Side-chain changes in a minibinder against YurZ

The target was the alkylhydroperoxidase/carboxymuconolactone decarboxylase family protein YurZ, from Micrococcales.

Target sequence: MDHSERLRRLVLDVQPEDPPCASATPVSLDARTRCLVRFAALVAVDASSPSVRHEIDHAVSEGASAEDIVDVLEAIGPLVGRAKVVTAAPRVAIALGVDLDLLGEY

Starting binder sequence: SEEESKERAKELVEEAERIIEELEEEIAGSPPNEDAEDTLIEIKPIYMALKRVLEEEGNVELGEQYLERIKQEAREIRELLQ

Modelled complex:
Amino acid sequence: MDHSERLRRLVLDVQPEDPPCASATPVSLDARTRCLVRFAALVAVDASSPSVRHEIDHAVSEGASAEDIVDVLEAIGPLVGRAKVVTAAPRVAIALGVDLDLLGEY
Amino acid sequence: SEEESKERAKELVEEAERIIEELEEEIAGSPPNEDAEDTLIEIKPIYMALKRVLEEEGNVELGEQYLERIKQEAREIRELLQ
Repeated sequence: MDHSERLRRLVLDVQPEDPPCASATPVSLDARTRCLVRFAALVAVDASSPSVRHEIDHAVSEGASAEDIVDVLEAIGPLVGRAKVVTAAPRVAIALGVDLDLLGEY
Repeated sequence: SEEESKERAKELVEEAERIIEELEEEIAGSPPNEDAEDTLIEIKPIYMALKRVLEEEGNVELGEQYLERIKQEAREIRELLQ
């Protein structure tokens, strides 16, 4: 199925009766990229801390670098606003093992 | 007015501090929960950012948004501890 037909189905909100799990999925975006897209979406919708951390871990397991993940936060910041970035940045730091000592003791 | 903004900023900081103290006690009084502990660790940088935007930028509106994020994370912790 080409992208035009896939898009028509999305526009019309038509769901296939059978899940495509039995057929080869035509995947243009590789797994790493899909994880980064999902991470960005989770930040944008204020997903829970465990959900965001899980997606970060998943992205890393699929080959995302720390730089890839930080790049995503910086790219979406102007769209989602400072409050969502300031919420997500500590989650990223903890998931990647980045030292937060520069903040000092609370 | 400037006086009202300074009073509001003080209220925001005090409420954030109270929430964090309460969460520390609630987590300590509950069975170990790694997700709740990690979420509390994540709240502390948000609190520091709240203080910074109030003190350095005088941005009460953004401070309100950061406090709301802290409250939302607090609700998540409390749900995890149930």

All structures and shifts in binding described here were computed predictions, and none was checked by experiment.

The first mutant combined Pro45Leu in helix 2 of the binder with Arg69Ser in helix 3, and predicted affinity increased greatly. Pro45 had rested against the target's Pro90, whereas leucine also reached its Leu102 and Leu103. Position 69 traded a salt bridge to target Asp46 and contact with Ala83 for a hydrogen bond to target Thr87. The binder's Asp38, Met48 and Ala49 also gained contacts. Leucine suits both a helix interior and a nonpolar patch, which may explain the gain, although the changes were not tested separately. This mutant became the working design.

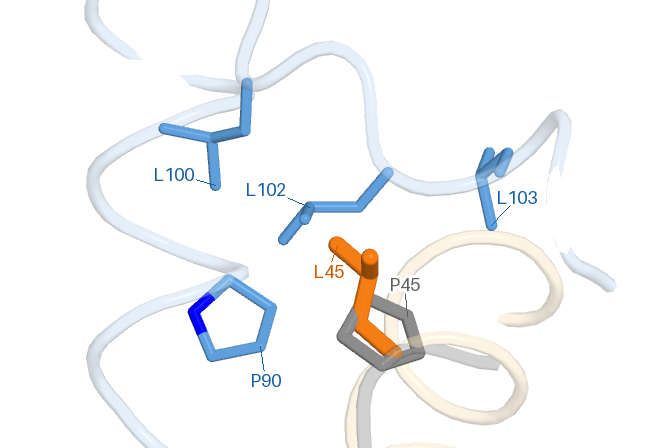
Pro45Leu beside target Pro90, Leu102 and Leu103, with the old side chain gray, the new one orange and target residues blue. The close-ups each come from a single predicted structure, whose polar contacts are dashed; the text follows the consensus of the predictions, so the two can differ.

With Asp35Glu, Asp38Arg, Lys44Ala and Leu62Val, the binder was predicted to bind much more weakly than the working design. Glu35 kept the salt bridge to target Arg53, but Arg38 placed a positive charge near that same arginine. Ala44 lost the lysine's contact with target Tyr106, and Val62 only grazed target Arg82. Charge repulsion and the loss of packing by shorter side chains probably both contributed.

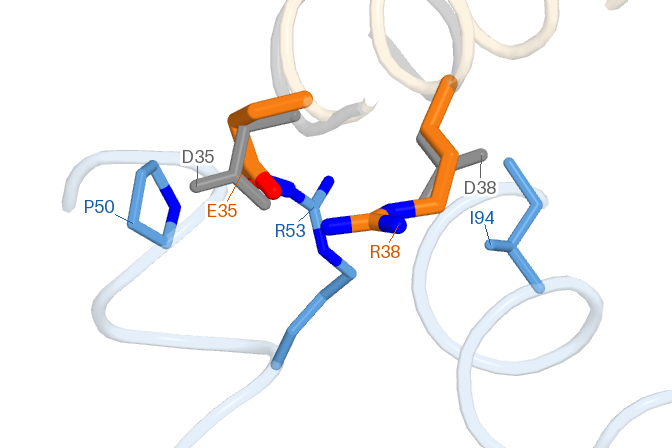
Asp38Arg and Asp35Glu near target Pro50, Arg53 and Ile94.

The next mutant carried Glu42Arg, Ile46Ser, Gln65Asn and Glu76Thr, and the predicted effect was strongly negative. No reliable bound arrangement emerged, so only the old contacts offered clues. The binder's Glu42 had formed salt bridges with target Arg53 and Arg91 and a hydrogen bond with target Ser49. An arginine there would be expected to repel both charged partners. Serine at 46 also removed the hydrophobic bulk that had covered target Val86 and Thr87.

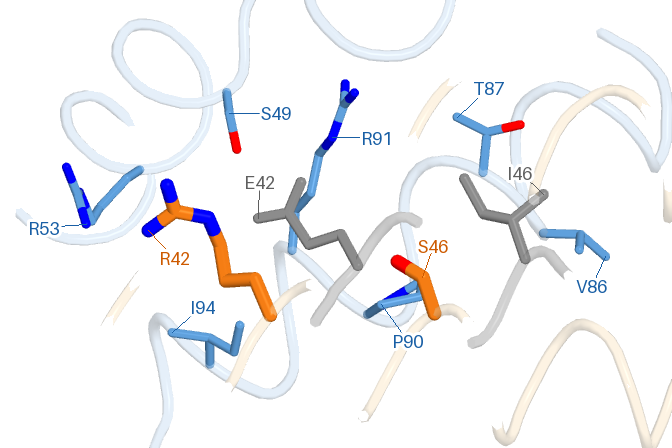
Glu42Arg and Ile46Ser with target Ser49, Arg53, Val86, Thr87 and Arg91.

Thr39Ile, Glu42Asp, Lys44Met and Tyr66Gln together gave a far poorer predicted binder. Its placement on the target was uncertain. Aspartate preserves the charge of Glu42 but is one carbon shorter, and may have been unable to span the target's Arg53 and Arg91. Glutamine at 66 removed a ring that had lain over target Ala83 and Val86. Either loss was a plausible cause, but none of the four changes could be singled out.

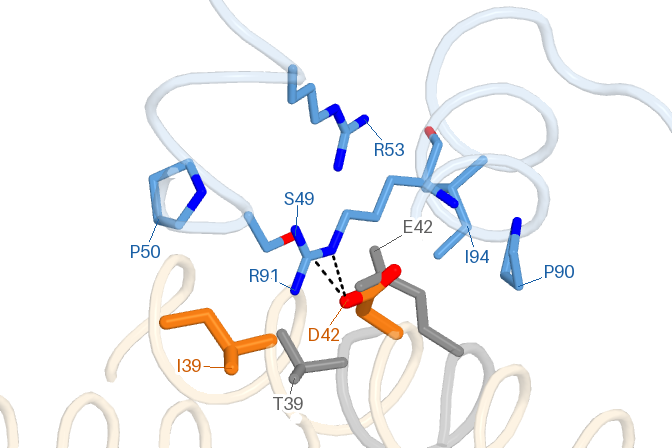
Glu42Asp and Thr39Ile among target Ser49, Arg53 and Arg91.

When Asp38Gln was paired with Ile46Gln, predicted affinity decreased sharply. Gln38 touched target Ile94 just as the aspartate had. Gln46, however, only skimmed the target's Val86, Thr87 and Pro90, where isoleucine had sat firmly against the first two. The contacts therefore pointed to position 46, where a flexible polar amide seemed a poor substitute for a branched hydrocarbon on a largely nonpolar surface.

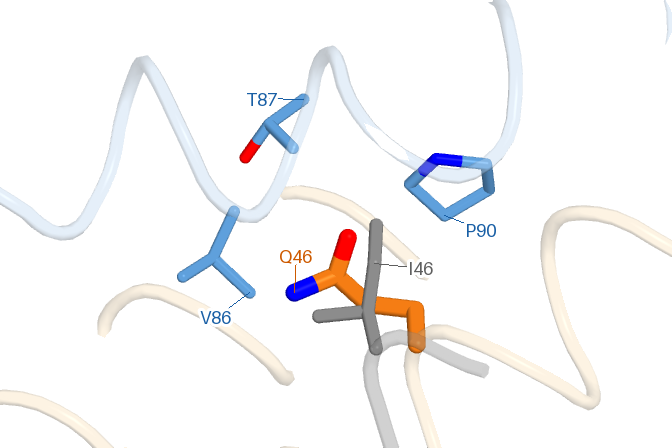
Ile46Gln opposite target Val86, Thr87 and Pro90.

A mutant with Leu45Phe, Ile46Gln, Tyr47Trp and Gln65Met was predicted to bind far more weakly. The binder shifted on the target, and Phe45 met target Ile94 instead of the Pro90, Leu102 and Leu103 patch. Gln46 moved to target Pro90, while the binder's positions 47 and 20 both lost target Tyr106. New contacts elsewhere did not make up the difference. The larger rings may have fitted badly, but Ile46Gln, shared with the preceding mutant, could also have been responsible.

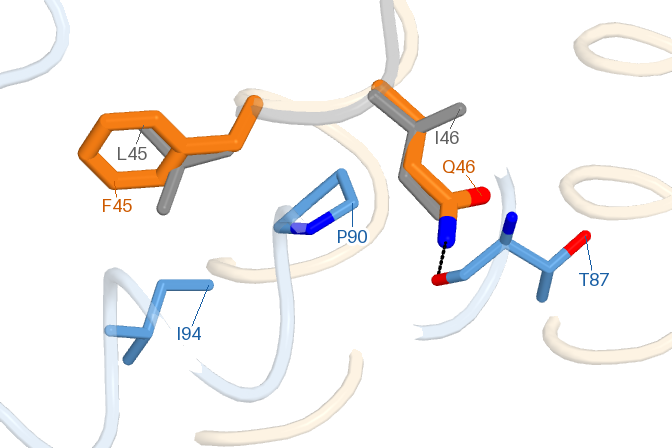
Leu45Phe and Ile46Gln near target Thr87, Pro90 and Ile94, with the old binder laid onto the new pose.

For Ile20Val, Asp35Glu and Leu62Val, the predicted effect was negative. Each valine removed a carbon, loosening the contact of position 20, in helix 1, with target Tyr106 and that of position 62 with target Arg82. As in the earlier mutant containing Leu62Val, the binder's Ala49 also lost target Val86. Glu35 retained its salt bridge and added contact with target Pro50, so the shortened side chains were the likelier cause.

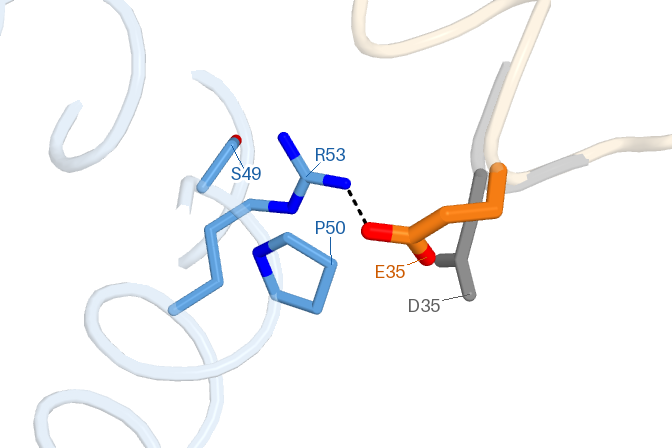
Asp35Glu beside target Ser49, Pro50 and Arg53.

Leu45Val with Glu76Tyr produced a large decrease in predicted affinity. Valine touched target Pro90 but, like the original proline, fell short of Leu102 and Leu103. Tyr76 lay against target Pro50, giving up the glutamate's contact with target Ser48 and its hydrogen bond to the backbone of target Ser49. The binder's Ile20 and Lys44 also parted from target Tyr106, and its Asp35 lost a salt bridge. The result was consistent with a need for leucine's reach at 45, although the change at 76 may have mattered as much.

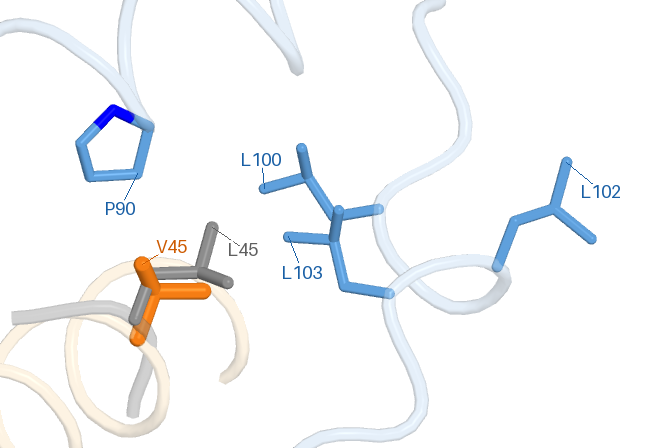
Leu45Val facing target Pro90, Leu102 and Leu103.

Asp35Glu, Met48Ile and Gln72Arg yielded a better predicted binder. Gln72 in helix 3 had made no lasting contact, but arginine reached target Asp46 and formed a salt bridge, restoring a pairing given up with Arg69Ser. Ile48 kept the methionine's contact with target Leu102, and Glu35 again added target Pro50 while holding Arg53. The new charge pair was an attractive explanation, though it was not isolated. All three changes entered the working design.

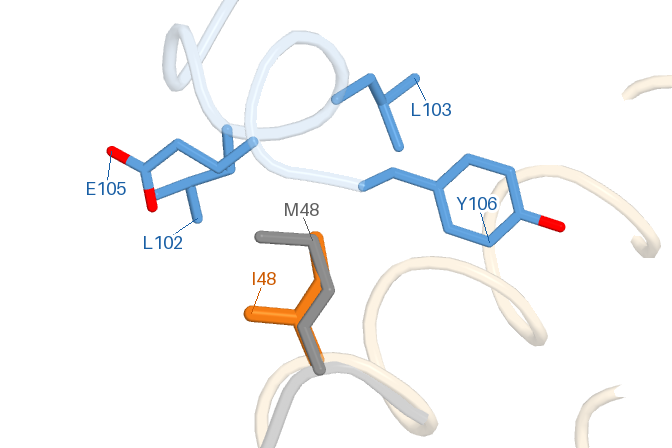
Met48Ile near target Leu102, Leu103 and Tyr106.

On this background, Glu35Pro, Glu42Arg, Ile48Thr and Glu73Arg had a strongly negative predicted effect. The mutant could not be placed on the target with confidence. The three glutamates had all paired with the target's Arg53, Arg91 or both, and two now carried the opposite charge, presumably turning attraction into repulsion. Threonine also offered less nonpolar surface to target Leu102.

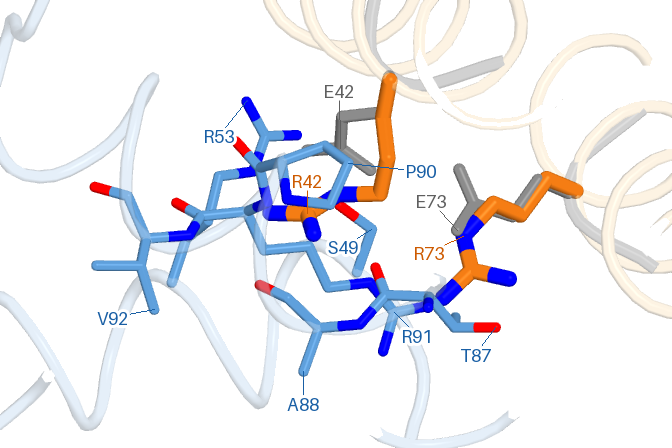
Glu42Arg and Glu73Arg near target Arg53 and Arg91, with the mutant laid onto the earlier design's pose.

Predicted affinity fell steeply with Ile46Asn, Lys51Asn, Asn59Val and Glu76Lys, and no dependable complex was obtained. The binder's Lys51 and its loop residue Asn59 had made little or no contact, so suspicion fell on the other two changes. Asparagine put another polar group opposite target Val86. Lysine at 76 could not accept a hydrogen bond from the backbone of target Ser49 as a carboxylate can, and it added positive charge near a basic surface.

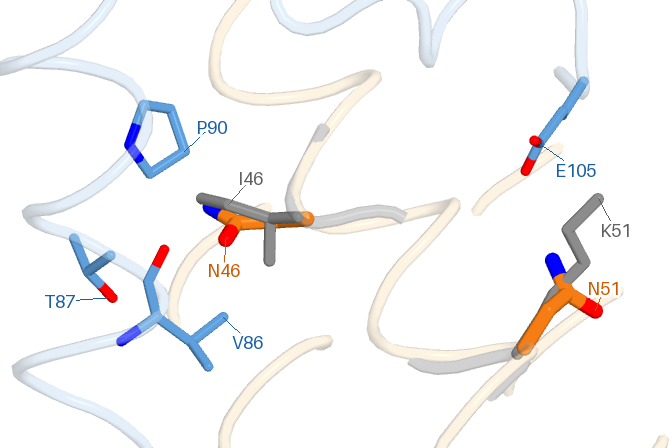
Ile46Asn and Lys51Asn with target Val86, Thr87, Pro90 and Glu105, shown on the earlier design's pose.

The mutant bearing Glu57Asn, Ser69Leu, Arg72Tyr and Glu73Thr was a much poorer predicted binder. Its bound position was unresolved. In the working design, Glu57, Arg72 and Glu73 had formed salt bridges with the target's Arg82, Asp46 and Arg91, respectively, and Ser69 had hydrogen-bonded to target Thr87. The replacements removed those charges and the serine hydroxyl at once, which probably stripped away too much polar complementarity.

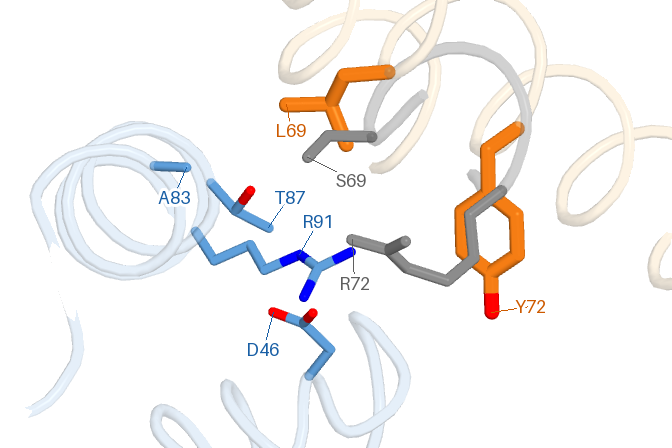
Ser69Leu and Arg72Tyr with target Asp46, Ala83, Thr87 and Arg91.

Lys44Asn, Ile46Leu and Leu62Lys were predicted to weaken binding greatly, and the modelling settled on no trustworthy arrangement. Asparagine lacked the long chain that Lys44 had laid against target Tyr106, and lysine at 62 put a positive charge where leucine had touched target Arg82. Leucine kept position 46 hydrophobic but altered its branching. Given the accompanying changes, it remained unclear whether that difference in shape mattered.

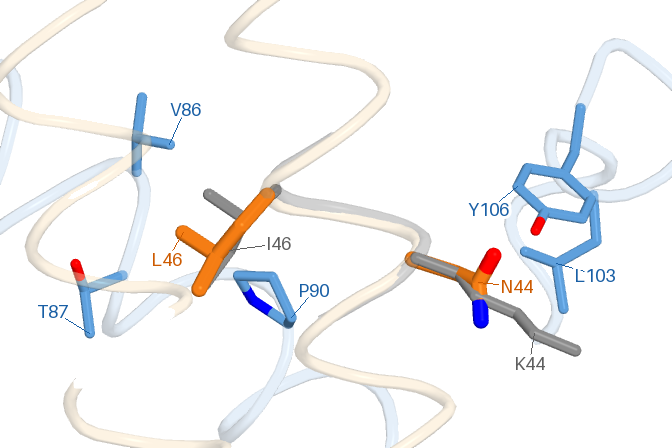
Lys44Asn and Ile46Leu near target Val86, Thr87 and Tyr106, with the mutant superimposed on the earlier design's pose.

With Asp38Ile, Thr39Val, Leu80Phe and Gln82Ser, the binder was predicted to bind more tightly. In the working design, Asp38 had by now formed a salt bridge, and Thr39 a hydrogen bond, with target Arg53. Both were lost, but Ile38 nestled against the target's Arg53 and Ile94. Phe80 in helix 3 reached target Pro50, where leucine had made no steady contact, and the binder's Glu76 gained a salt bridge to target Arg91. Val39 only brushed the target, and Ser82 stayed clear. The new packing and charge pair apparently outweighed the losses, and all four changes were carried forward.

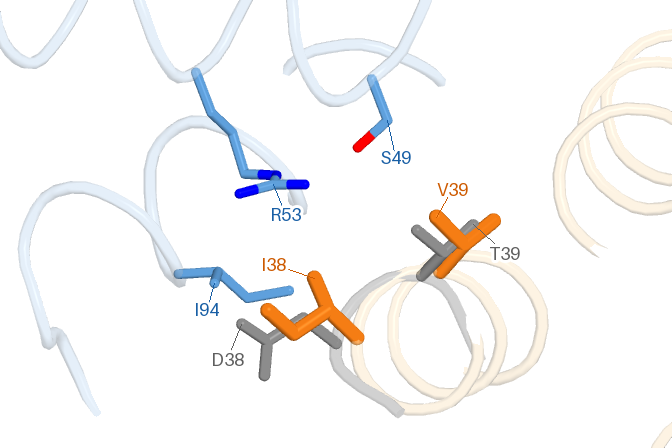
Asp38Ile and Thr39Val beside target Ser49, Arg53 and Ile94.

Val39Thr and Glu73Ser left predicted affinity essentially unchanged. Either residue at 39 made only glancing contact with target Ser49. Serine at 73 gave up a salt bridge to target Arg91, perhaps at little cost because the binder's Glu42 and Glu76 already paired with that arginine. The working design kept Val39 and Glu73.

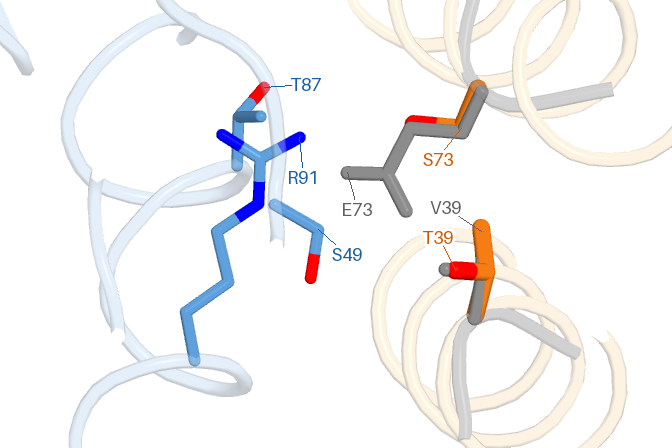
Glu73Ser and Val39Thr with target Ser49, Thr87 and Arg91.

The combination of Ile41Tyr, Glu42Gln, Leu45Arg and Glu76Gln had a large negative predicted effect. Both glutamines preserved hydrogen bonds to target Ser49 but lost the glutamates' salt bridges, suggesting that hydrogen bonding alone was insufficient. Arg45 brought a charge to the nonpolar patch, touching target Pro90 and Leu100 but leaving Leu102 and Leu103. Tyr41 maintained contact with target Ile94, while the binder's Ile38 lost that residue and its Ile48 lost target Leu102. Electrostatics and packing probably suffered together.

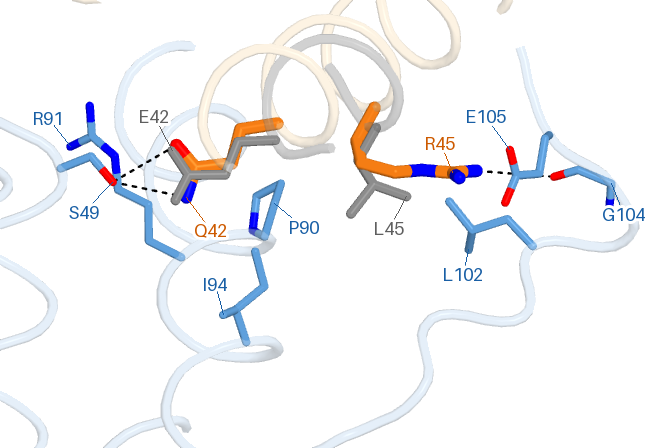
Glu42Gln and Leu45Arg among target Ser49, Pro90, Arg91 and Leu102.

The best design overall therefore carried Asp35Glu, Asp38Ile, Thr39Val, Pro45Leu, Met48Ile, Arg69Ser, Gln72Arg, Leu80Phe and Gln82Ser. It was a far better predicted binder than the starting design, and its interface was modelled with confidence.

Final binder sequence: SEEESKERAKELVEEAERIIEELEEEIAGSPPNEEAEIVLIEIKLIYIALKRVLEEEGNVELGEQYLESIKREAREIREFLS

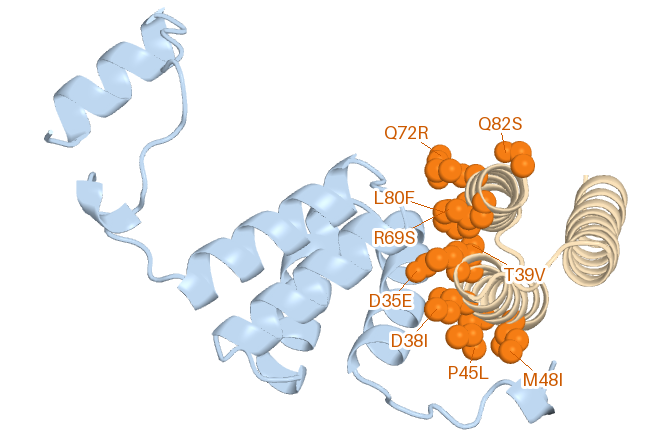
The whole final complex, with the target pale blue, the binder pale orange and side chains that differ from the start as orange spheres.

Although every mutant carried several changes, the predictions as a whole favored a hydrophobic face on binder helix 2. Leu45 covered the target's Pro90, Leu102 and Leu103, Ile46 met its Val86 and Thr87, and Ile38 and Ile41 met its Ile94. Around this centre they favored side chains large enough to maintain packing: Ile20, Lys44 and Tyr47 against target Tyr106, Leu62 against target Arg82, Tyr66 against target Ala83 and Val86, and Phe80 against target Pro50.

The predictions also favored complementary charges, notably Glu42 between the target's Arg53 and Arg91, supported by the binder's Glu35 and Glu76, with Glu57 facing target Arg82 and Arg72 facing target Asp46. Binder positions 39 and 73 appeared more tolerant. The disfavored designs suggested avoiding positive charge near the target's arginines, polar residues at 46, a shortened or neutralized side chain at 42, smaller, aromatic or charged replacements for Leu45, and trimming of the side chains at the rim.